# Designing a nanobody against an SH3 domain-containing protein

The target is an SH3 domain-containing protein from unclassified Candidatus Bathyarchaeota.

Target sequence: MKRQRYRVVKEHRASFPYAMLASEGDEVTVGREDPEMPGWYWCKDGRGIEMWVPSTHLAIDGKKGKFTQDYNSTELDAAVGETVQRLGESLGWIECLNGQWRYGWIPLPKLEHLD

Starting nanobody, numbered sequentially along the chain: QVQLVESGGGSVQAGGSLRLSCAASGYTLELLPVGWFRQAPGKEREGVAALFQEDDWIYYADSVKGRFTVSLDNAKNTVYLQMNSLKPEDTALYYCAALEITTTYRRRPRLKIYWGQGTQVTVSA

The two are predicted to dock like this:
């Protein structure tokens, strides 16, 4: 089964030095929506970790959210010209695997689809 | 229990060649990404080459492009690394590795890496 691949066309550097790791069913407090990235909410988990979470991964009821699937917020540092594979996609971001077997999210505008 | 056993390491003069082998048991490598990592003293482990055989993609680190070739023999369940034009900076402990990607329920990928014990490559000036 062949996964979609992308070429990195603009450098990406992770915005946070930490990550939120969540399992389906974990609860968060849902805060503000990102004004530039609709559907991404600033959430706080039970361990006190605060991070952007895509609404595709949450059931939201007011300020309460519950994960509907596992979530790893890690972003992937990427240099122009690298190839990455798509593992998933949510709200303008791609879950990627690079040739070094590192996982992380990259914004779709920084990627060019390869055939 | 997946077992990866490397062989073929040793000492060689700069400009020389070595071929590393990694035989796998307990798992069929045909459908997994497989490849080679290395770690020099005082440095972080880095990926050298990998086969994403179901995706028809071969990755090489920039430092080894044109000099190293990774390949898989499915009948022997063995991955190889042909290393040519070796340089002193290629000196490292080389690890065979296989990547298991599970996209089970909830569609979230899980990554598990199986590691070999490593084989030493030393390149003298």
């Amino acid at each position: 089964m062949k996964r979609q691949r992308y070429r990195v066309v603009k450098e990406h550097r992770a915005s946070f030095p930490y990550a939120m790791l969540a399992s389906e069913g974990d609860e968060v407090t849902v805060g503000r929506e990102d004004p530039e990235m609709p559907g991404w909410y600033w959430c706080k988990d039970g361990r006190g970790i605060e991070m952007w979470v895509p609404s595709t991964h949450l059931a939201i009821d007011g300020k309460k959210g519950k994960f509907t699937q596992d979530y790893n917020s890690t972003e992937l540092d990427a240099a122009v010209g690298e190839t990455v594979q798509r593992l998933g996609e949510s709200l303008g971001w791609i879950e990627c695997l690079n040739g070094q077997w590192r996982y992380g999210w990259i914004p779709l505008p920084k990627l060019e689809h390869l055939d | 229990q997946v077992q990866l056993v490397e062989s073929g390491g040793g000492s060689v003069q700069a400009g020389g060649s070595l071929r590393l082998s990694c035989a796998a048991s307990g798992y069929t490598l045909e459908l997994l990404p497989v490849g080679w990592f290395r770690q020099a003293p005082g440095k972080e482990r880095e990926g050298v080459a990998a086969l994403f055989q179901e995706d028809d993609w071969i990755y090489y680190a920039d430092s080894v492009k044109g000099r190293f070739t990774v390949s898989l023999d499915n009948a022997k369940n063995t991955v190889y690394l042909q290393m040519n034009s070796l340089k002193p900076e290629d000196t490292a402990l080389y690890y065979c590795a296989a990547l298991e990607i599970t996209t089970t329920y909830r569609r979230r990928p899980r990554l598990k890496i199986y590691w070999g014990q490593g084989t030493q490559v030393t390149v003298s000036a």

All structures and changes in binding here are computed predictions, unconfirmed by measurement.

Trial 1. Our model estimates that swapping the binder's proline 33 to asparagine and proline 109 to valine boosts binding. Both positions keep their partners: Asn33 in CDR1 rests against target Trp101, and Val109 in CDR3 against target Leu87. Among several shifts in CDR2, binder Glu54 gains a salt bridge to target Arg3. Removing two rigid prolines may let the loops settle differently, though neither swap can be credited alone. This design becomes the incumbent, the best so far.

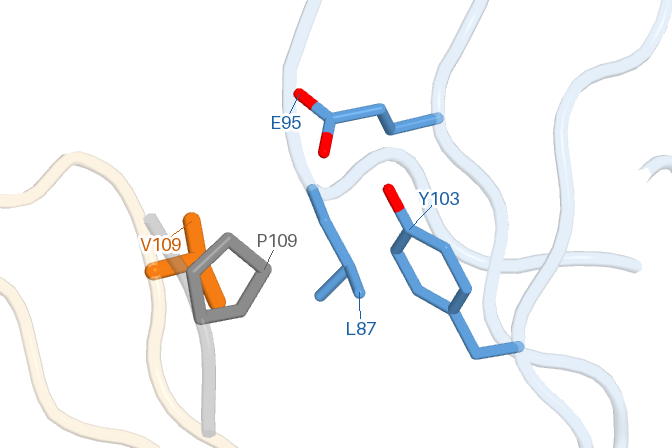
Proline 109 to valine beside target Leu87, Glu95 and Tyr103, with the old side chain gray, the new one orange and target residues blue. Here and below, any dashes link polar atoms that lie close in one sampled model; the description keeps to bonds found in a majority of the models.

Trial 2. One would expect the variant with tyrosine 59 to phenylalanine and leucine 99 to arginine to bind more weakly than the incumbent. Phe59 in CDR2 still lies against target Gly99 and Gln100 but lacks the hydroxyl to hydrogen-bond with Gln100. Arg99 in CDR3 keeps target Trp101, loses target Leu97 and brings charge to a greasy patch. Either change could be responsible, and both are dropped.

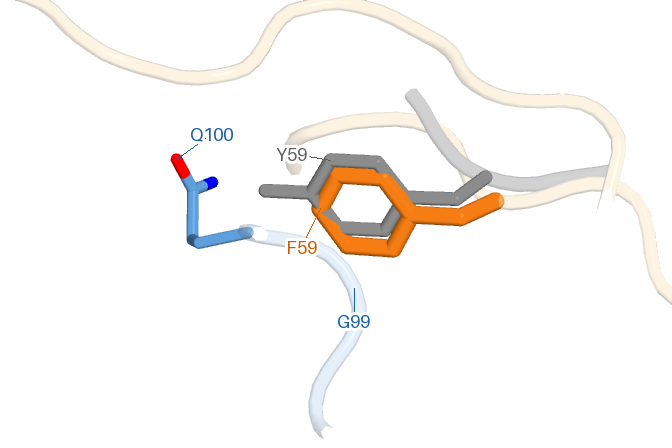
Tyrosine 59 to phenylalanine beside target Gly99 and Gln100.

Trial 3. As I read the prediction, tryptophan 57 to tyrosine with arginine 107 to histidine is essentially a non-event for binding. The smaller CDR2 ring stays against target Arg5, leaves Gly99 and trades packing for a hydrogen bond at Thr83, perhaps an even exchange. Binder position 107 in CDR3 has no steady partner before or after. The incumbent stays.

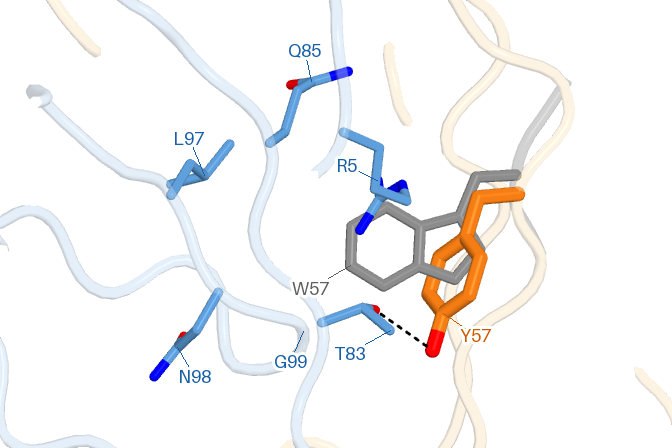
Tryptophan 57 to tyrosine near target Arg5, Thr83 and Gly99.

Trial 4. On the matter of tyrosine 59 to serine and arginine 106 to tyrosine, predicted binding suffers. Serine reaches target Gly99 but loses both the packing and the hydrogen bond with Gln100. In CDR3, Arg106 only grazes target Glu24, Thr68 and Gln69, and its replacement finds no steady partner. Losing the Gln100 bond in a second weaker design suggests that it matters. Neither swap is kept.

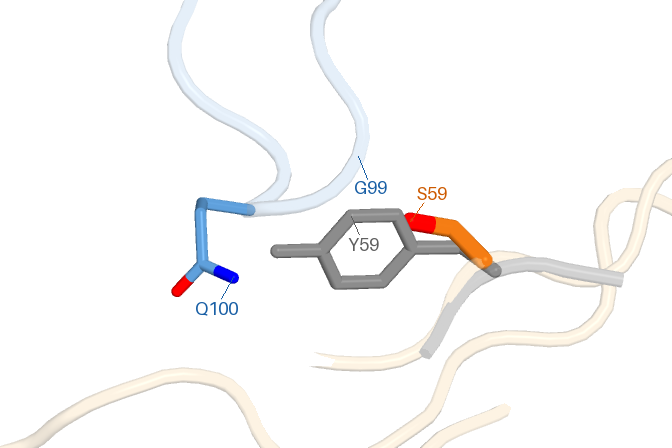
Tyrosine 59 to serine beside target Gly99 and Gln100.

Trial 5. Our model estimates that glutamate 54 to asparagine with threonine 103 to isoleucine strengthens binding. Where threonine has no steady contact, Ile103 in CDR3 meets target Leu87, a natural hydrophobic pairing. Position 54 in CDR2 gives up its salt bridge to target Arg3, but binder Asp55 takes it over, leaving target Arg5 and also hydrogen-bonding to the Arg3 backbone. The design plausibly gains by adding packing while still holding Arg3. Both swaps join the incumbent.

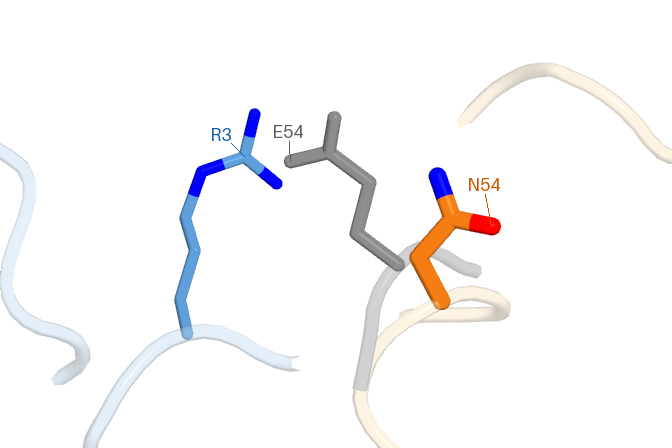
Glutamate 54 to asparagine beside target Arg3.

Trial 6. With aspartate 55 to asparagine and arginine 107 to glutamate, one would expect weaker binding than the incumbent's. Neutral Asn55 loses the salt bridge to target Arg3 and the hydrogen bonds to its backbone and to Gln85. Glu107, replacing an arginine that only brushes target Asp70, gains a salt bridge to target Arg86 and a hydrogen bond to the Glu89 backbone. These new links apparently fail to compensate, and the incumbent stands.

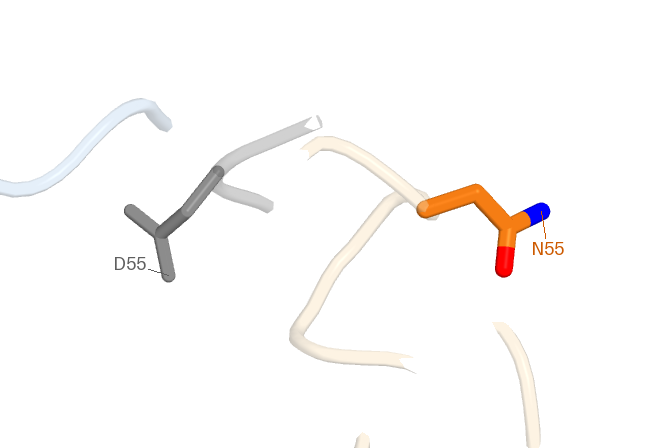
Aspartate 55 to asparagine, with the old binder laid onto the new pose and no target residue close enough to draw.

Trial 7. The way I see it, tyrosine 105 to arginine with leucine 111 to isoleucine is a predicted loss for binding. Both sit in CDR3. Position 105 loses a faint touch on target Gln69, while Ile111 settles against target Tyr103 and binder Val109 loses contact with that ring. Such small changes do not clearly explain the result. Both swaps are discarded.

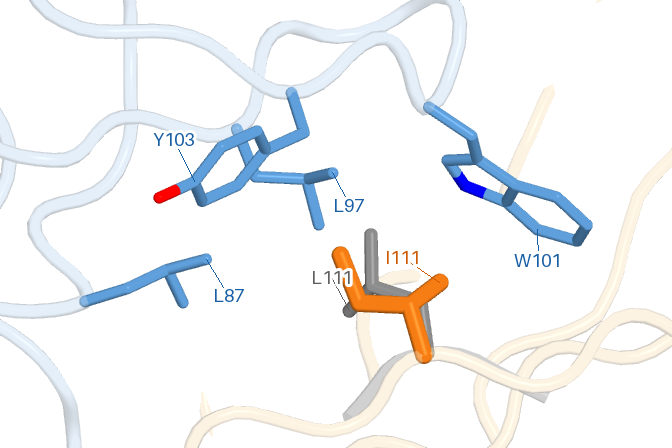
Leucine 111 to isoleucine among target Leu87, Leu97, Trp101 and Tyr103.

Trial 8. As for aspartate 55 to proline and arginine 107 to glycine, modelled binding suffers. Proline fits against target Arg3, Arg5 and Gln85 but cannot supply aspartate's salt bridge or hydrogen bonds, and neighbouring binder Asp56 loses its salt bridge to target Lys2. Binder position 107 is marginal either way, so the lost polar links are the likelier cause. The incumbent remains.

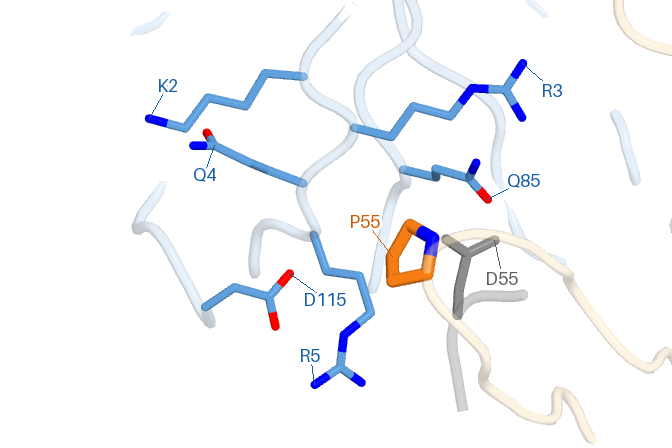
Aspartate 55 to proline near target Lys2, Arg3, Arg5 and Gln85.

Trial 9. Our model estimates that phenylalanine 52 to histidine with arginine 108 to serine boosts binding. In CDR2, His52 replaces packing against target Gly99 and Trp101 with a hydrogen bond to Trp101. In CDR3, Ser108 gives up arginine's links to target Gln69 and Glu95, instead nestling against Asp70 and hydrogen-bonding to its backbone. Well-placed hydrogen bonds may outweigh the lost packing and salt bridge, though the two contributions cannot be separated. This is the new incumbent.

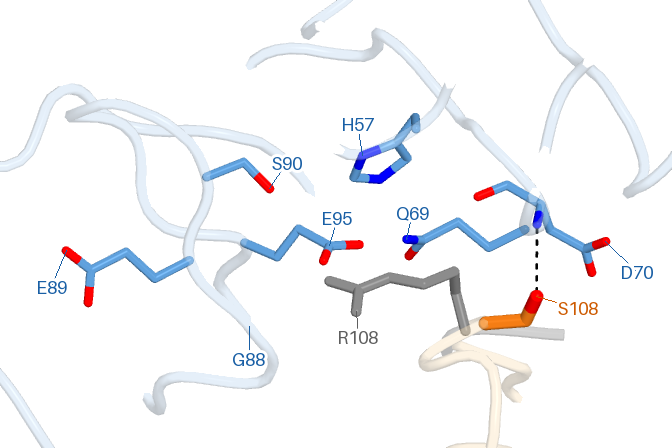
Arginine 108 to serine near target Gln69, Asp70 and Glu95.

Trial 10. One would expect the variant with asparagine 54 to aspartate and arginine 106 to lysine to bind about as tightly as the incumbent. Lysine preserves the salt bridge to target Glu24. Asp54, unlike the barely engaged asparagine, bonds to target Arg3 and Gln85, while binder Asp55 switches from target Arg3 to Arg5. The charges find new partners without evident gain, and neither swap is kept.

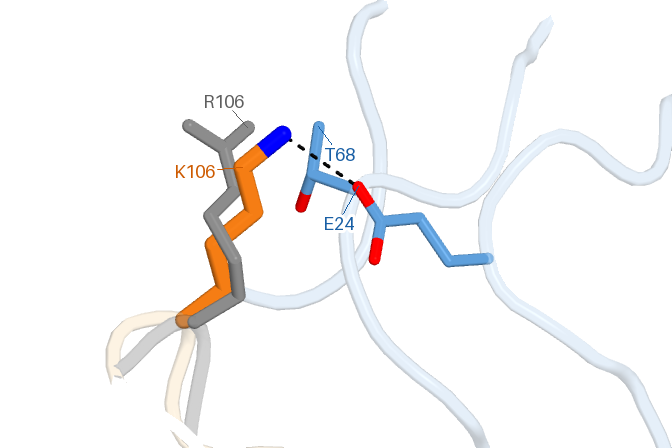
Arginine 106 to lysine beside target Glu24 and Thr68.

Trial 11. To my eye, asparagine 54 to aspartate with aspartate 56 to glycine leaves predicted binding about level. Asp54 again takes target Arg3 as binder Asp55 turns to target Arg5, while Gly56 forfeits the salt bridge to target Lys2. The loop keeps two acids facing this basic stretch, which may explain the tie. The incumbent stays.

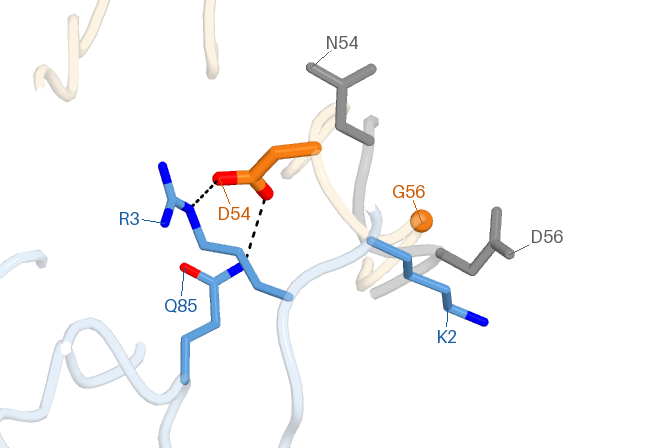
Asparagine 54 to aspartate and aspartate 56 to glycine near target Lys2, Arg3 and Gln85.

Trial 12. On the matter of aspartate 56 to phenylalanine and leucine 99 to tryptophan, predicted binding suffers badly. The binder cannot be placed with confidence, so its new contacts are unknown. In the incumbent, Asp56 pairs with target Lys2 and Leu99 leans on target Trp101. Since trial 11 tolerates losing Asp56, albeit with a replacement acid nearby, crowding at position 99 is a reasonable but unproven suspect. Both swaps are dropped.

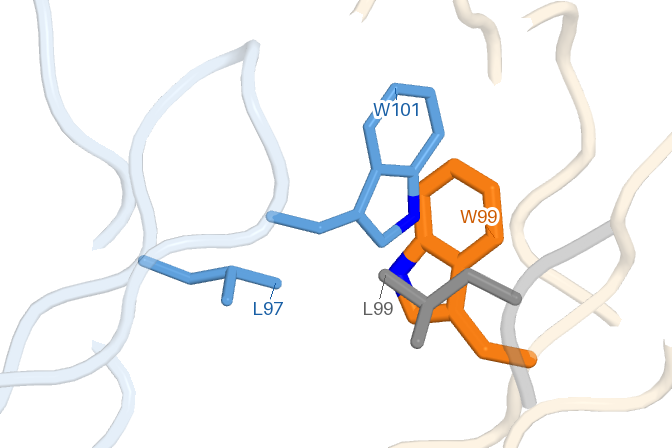
Leucine 99 to tryptophan beside target Leu97 and Trp101.

Trial 13. Our model estimates that histidine 52 to methionine with arginine 107 to glycine hardly changes binding. Methionine exchanges the hydrogen bond to target Trp101 for packing against Trp101 and Leu97, suggesting that either chemistry can serve. Binder position 107 stays peripheral. Binder Asp55 also loses its salt bridge and hydrogen bond to target Arg3, so those links may be replaceable. The incumbent holds.

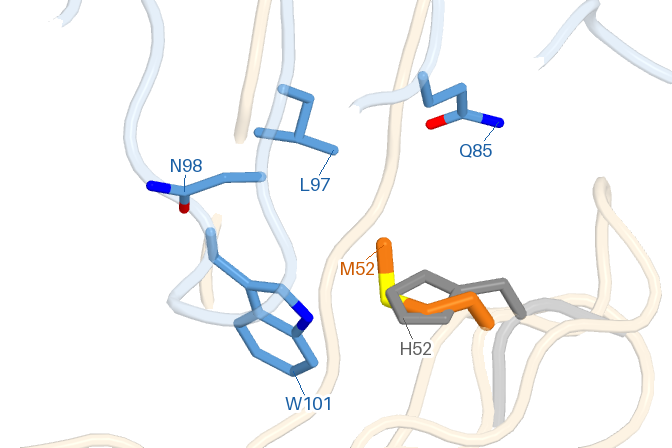
Histidine 52 to methionine near target Gln85, Leu97 and Trp101.

Trial 14. Given glycine 35 to aspartate and arginine 107 to lysine, one would expect far weaker binding than the incumbent's. No reliable arrangement of the complex emerges. In the incumbent, Gly35 in CDR1 lies just within reach of target Trp101, and Arg107 skims target Gln69. Lysine is a conservative change, so the likelier problem is a charged side chain forced beside the target's tryptophan. Neither swap survives.

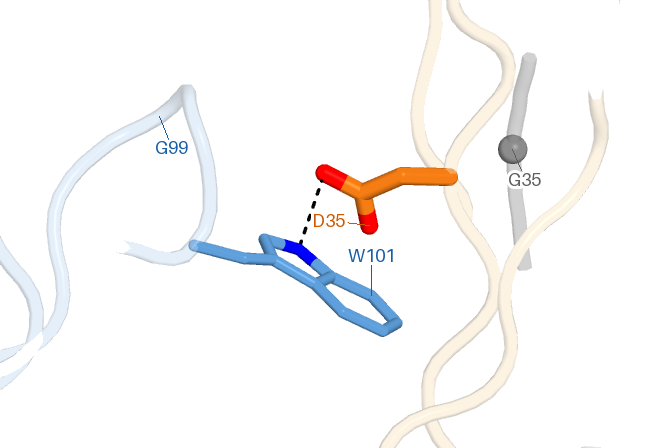
Glycine 35 to aspartate beside target Gly99 and Trp101.

Trial 15. The way I see it, aspartate 55 to serine with serine 108 to glutamate is a large loss for predicted binding. Ser55 touches target Arg3 and Arg5 but lacks the Arg3 salt bridge and the Gln85 hydrogen bond. Glu108 loses the bond to the backbone of target Asp70 and brings a negative charge close to that acid. Lost attraction and new repulsion probably add up. The incumbent stands.

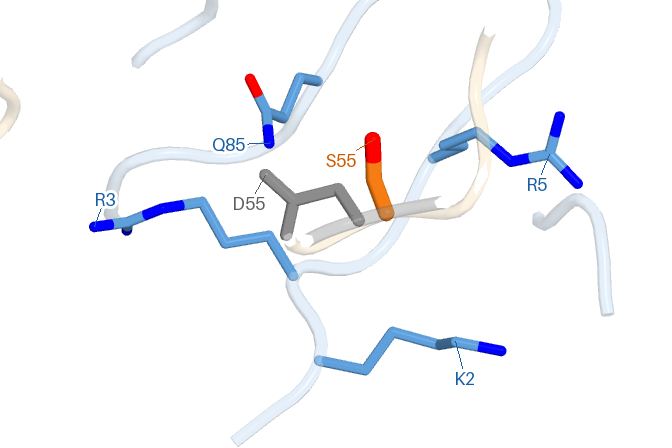
Aspartate 55 to serine near target Arg3, Arg5 and Gln85.

Trial 16. As for aspartate 55 to tyrosine and arginine 110 to glutamate, computed binding falls sharply. Tyrosine makes broad contact with target Arg3, Gln4, Arg5 and Gln85 and hydrogen-bonds to the Arg86 backbone, but carries no charge. In CDR3, reversing the charge at 110 removes a salt bridge to target Asp70. Extra packing seems a poor substitute for two charge pairs, and the swaps are rejected.

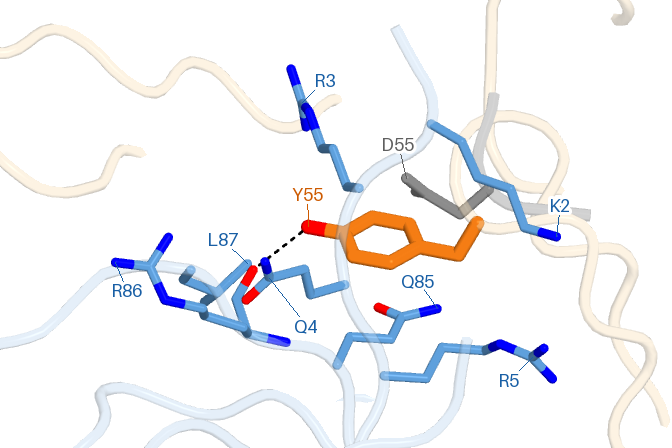
Aspartate 55 to tyrosine near target Arg3, Gln4, Arg5, Gln85 and Arg86.

The best design overall comes from trial 9 and is predicted to bind far better than the start, with a confidently modelled interface. It carries Asn33 and Val109 from trial 1, Asn54 and Ile103 from trial 5, and His52 and Ser108 from trial 9.

Final sequence: QVQLVESGGGSVQAGGSLRLSCAASGYTLELLNVGWFRQAPGKEREGVAALHQNDDWIYYADSVKGRFTVSLDNAKNTVYLQMNSLKPEDTALYYCAALEITITYRRSVRLKIYWGQGTQVTVSA

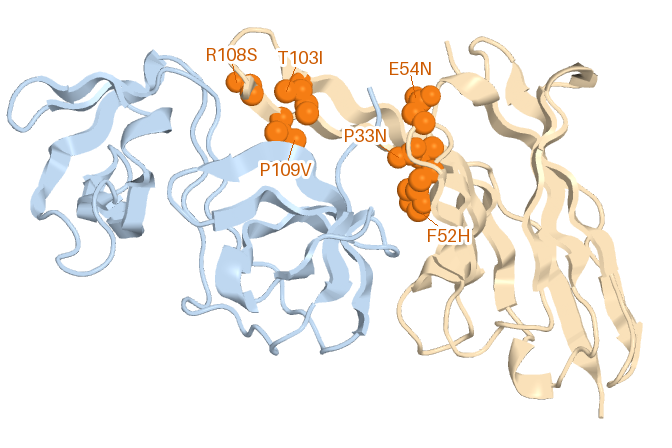
The whole final complex, with the target pale blue, the binder pale orange and side chains that differ from the start as orange spheres.

Because swaps come in pairs, lessons about single positions are inferences. The predictions favor a snug, mostly hydrophobic pocket around target Trp101, built from binder Phe37, Ala50, Ala97, Leu99 and Ile113, with histidine or methionine at 52. They also favor aliphatic side chains at binder 101, 103 and 109 against target Leu87, an aromatic ring at binder 57 against target Arg5, and binder Tyr59 hydrogen-bonding to target Gln100.

Around this core, the predictions favor matched charges. CDR2 should face the target's Lys2, Arg3 and Arg5 with acids, especially binder Asp55, since every design replacing it fares worse. CDR3 should offer arginine or lysine at 106 to target Glu24, and a small, polar Ser108 plus Arg110 to target Asp70. They disfavor bulk or charge at binder 35 and 99, loss of tyrosine at 59, and acids at 108 or 110.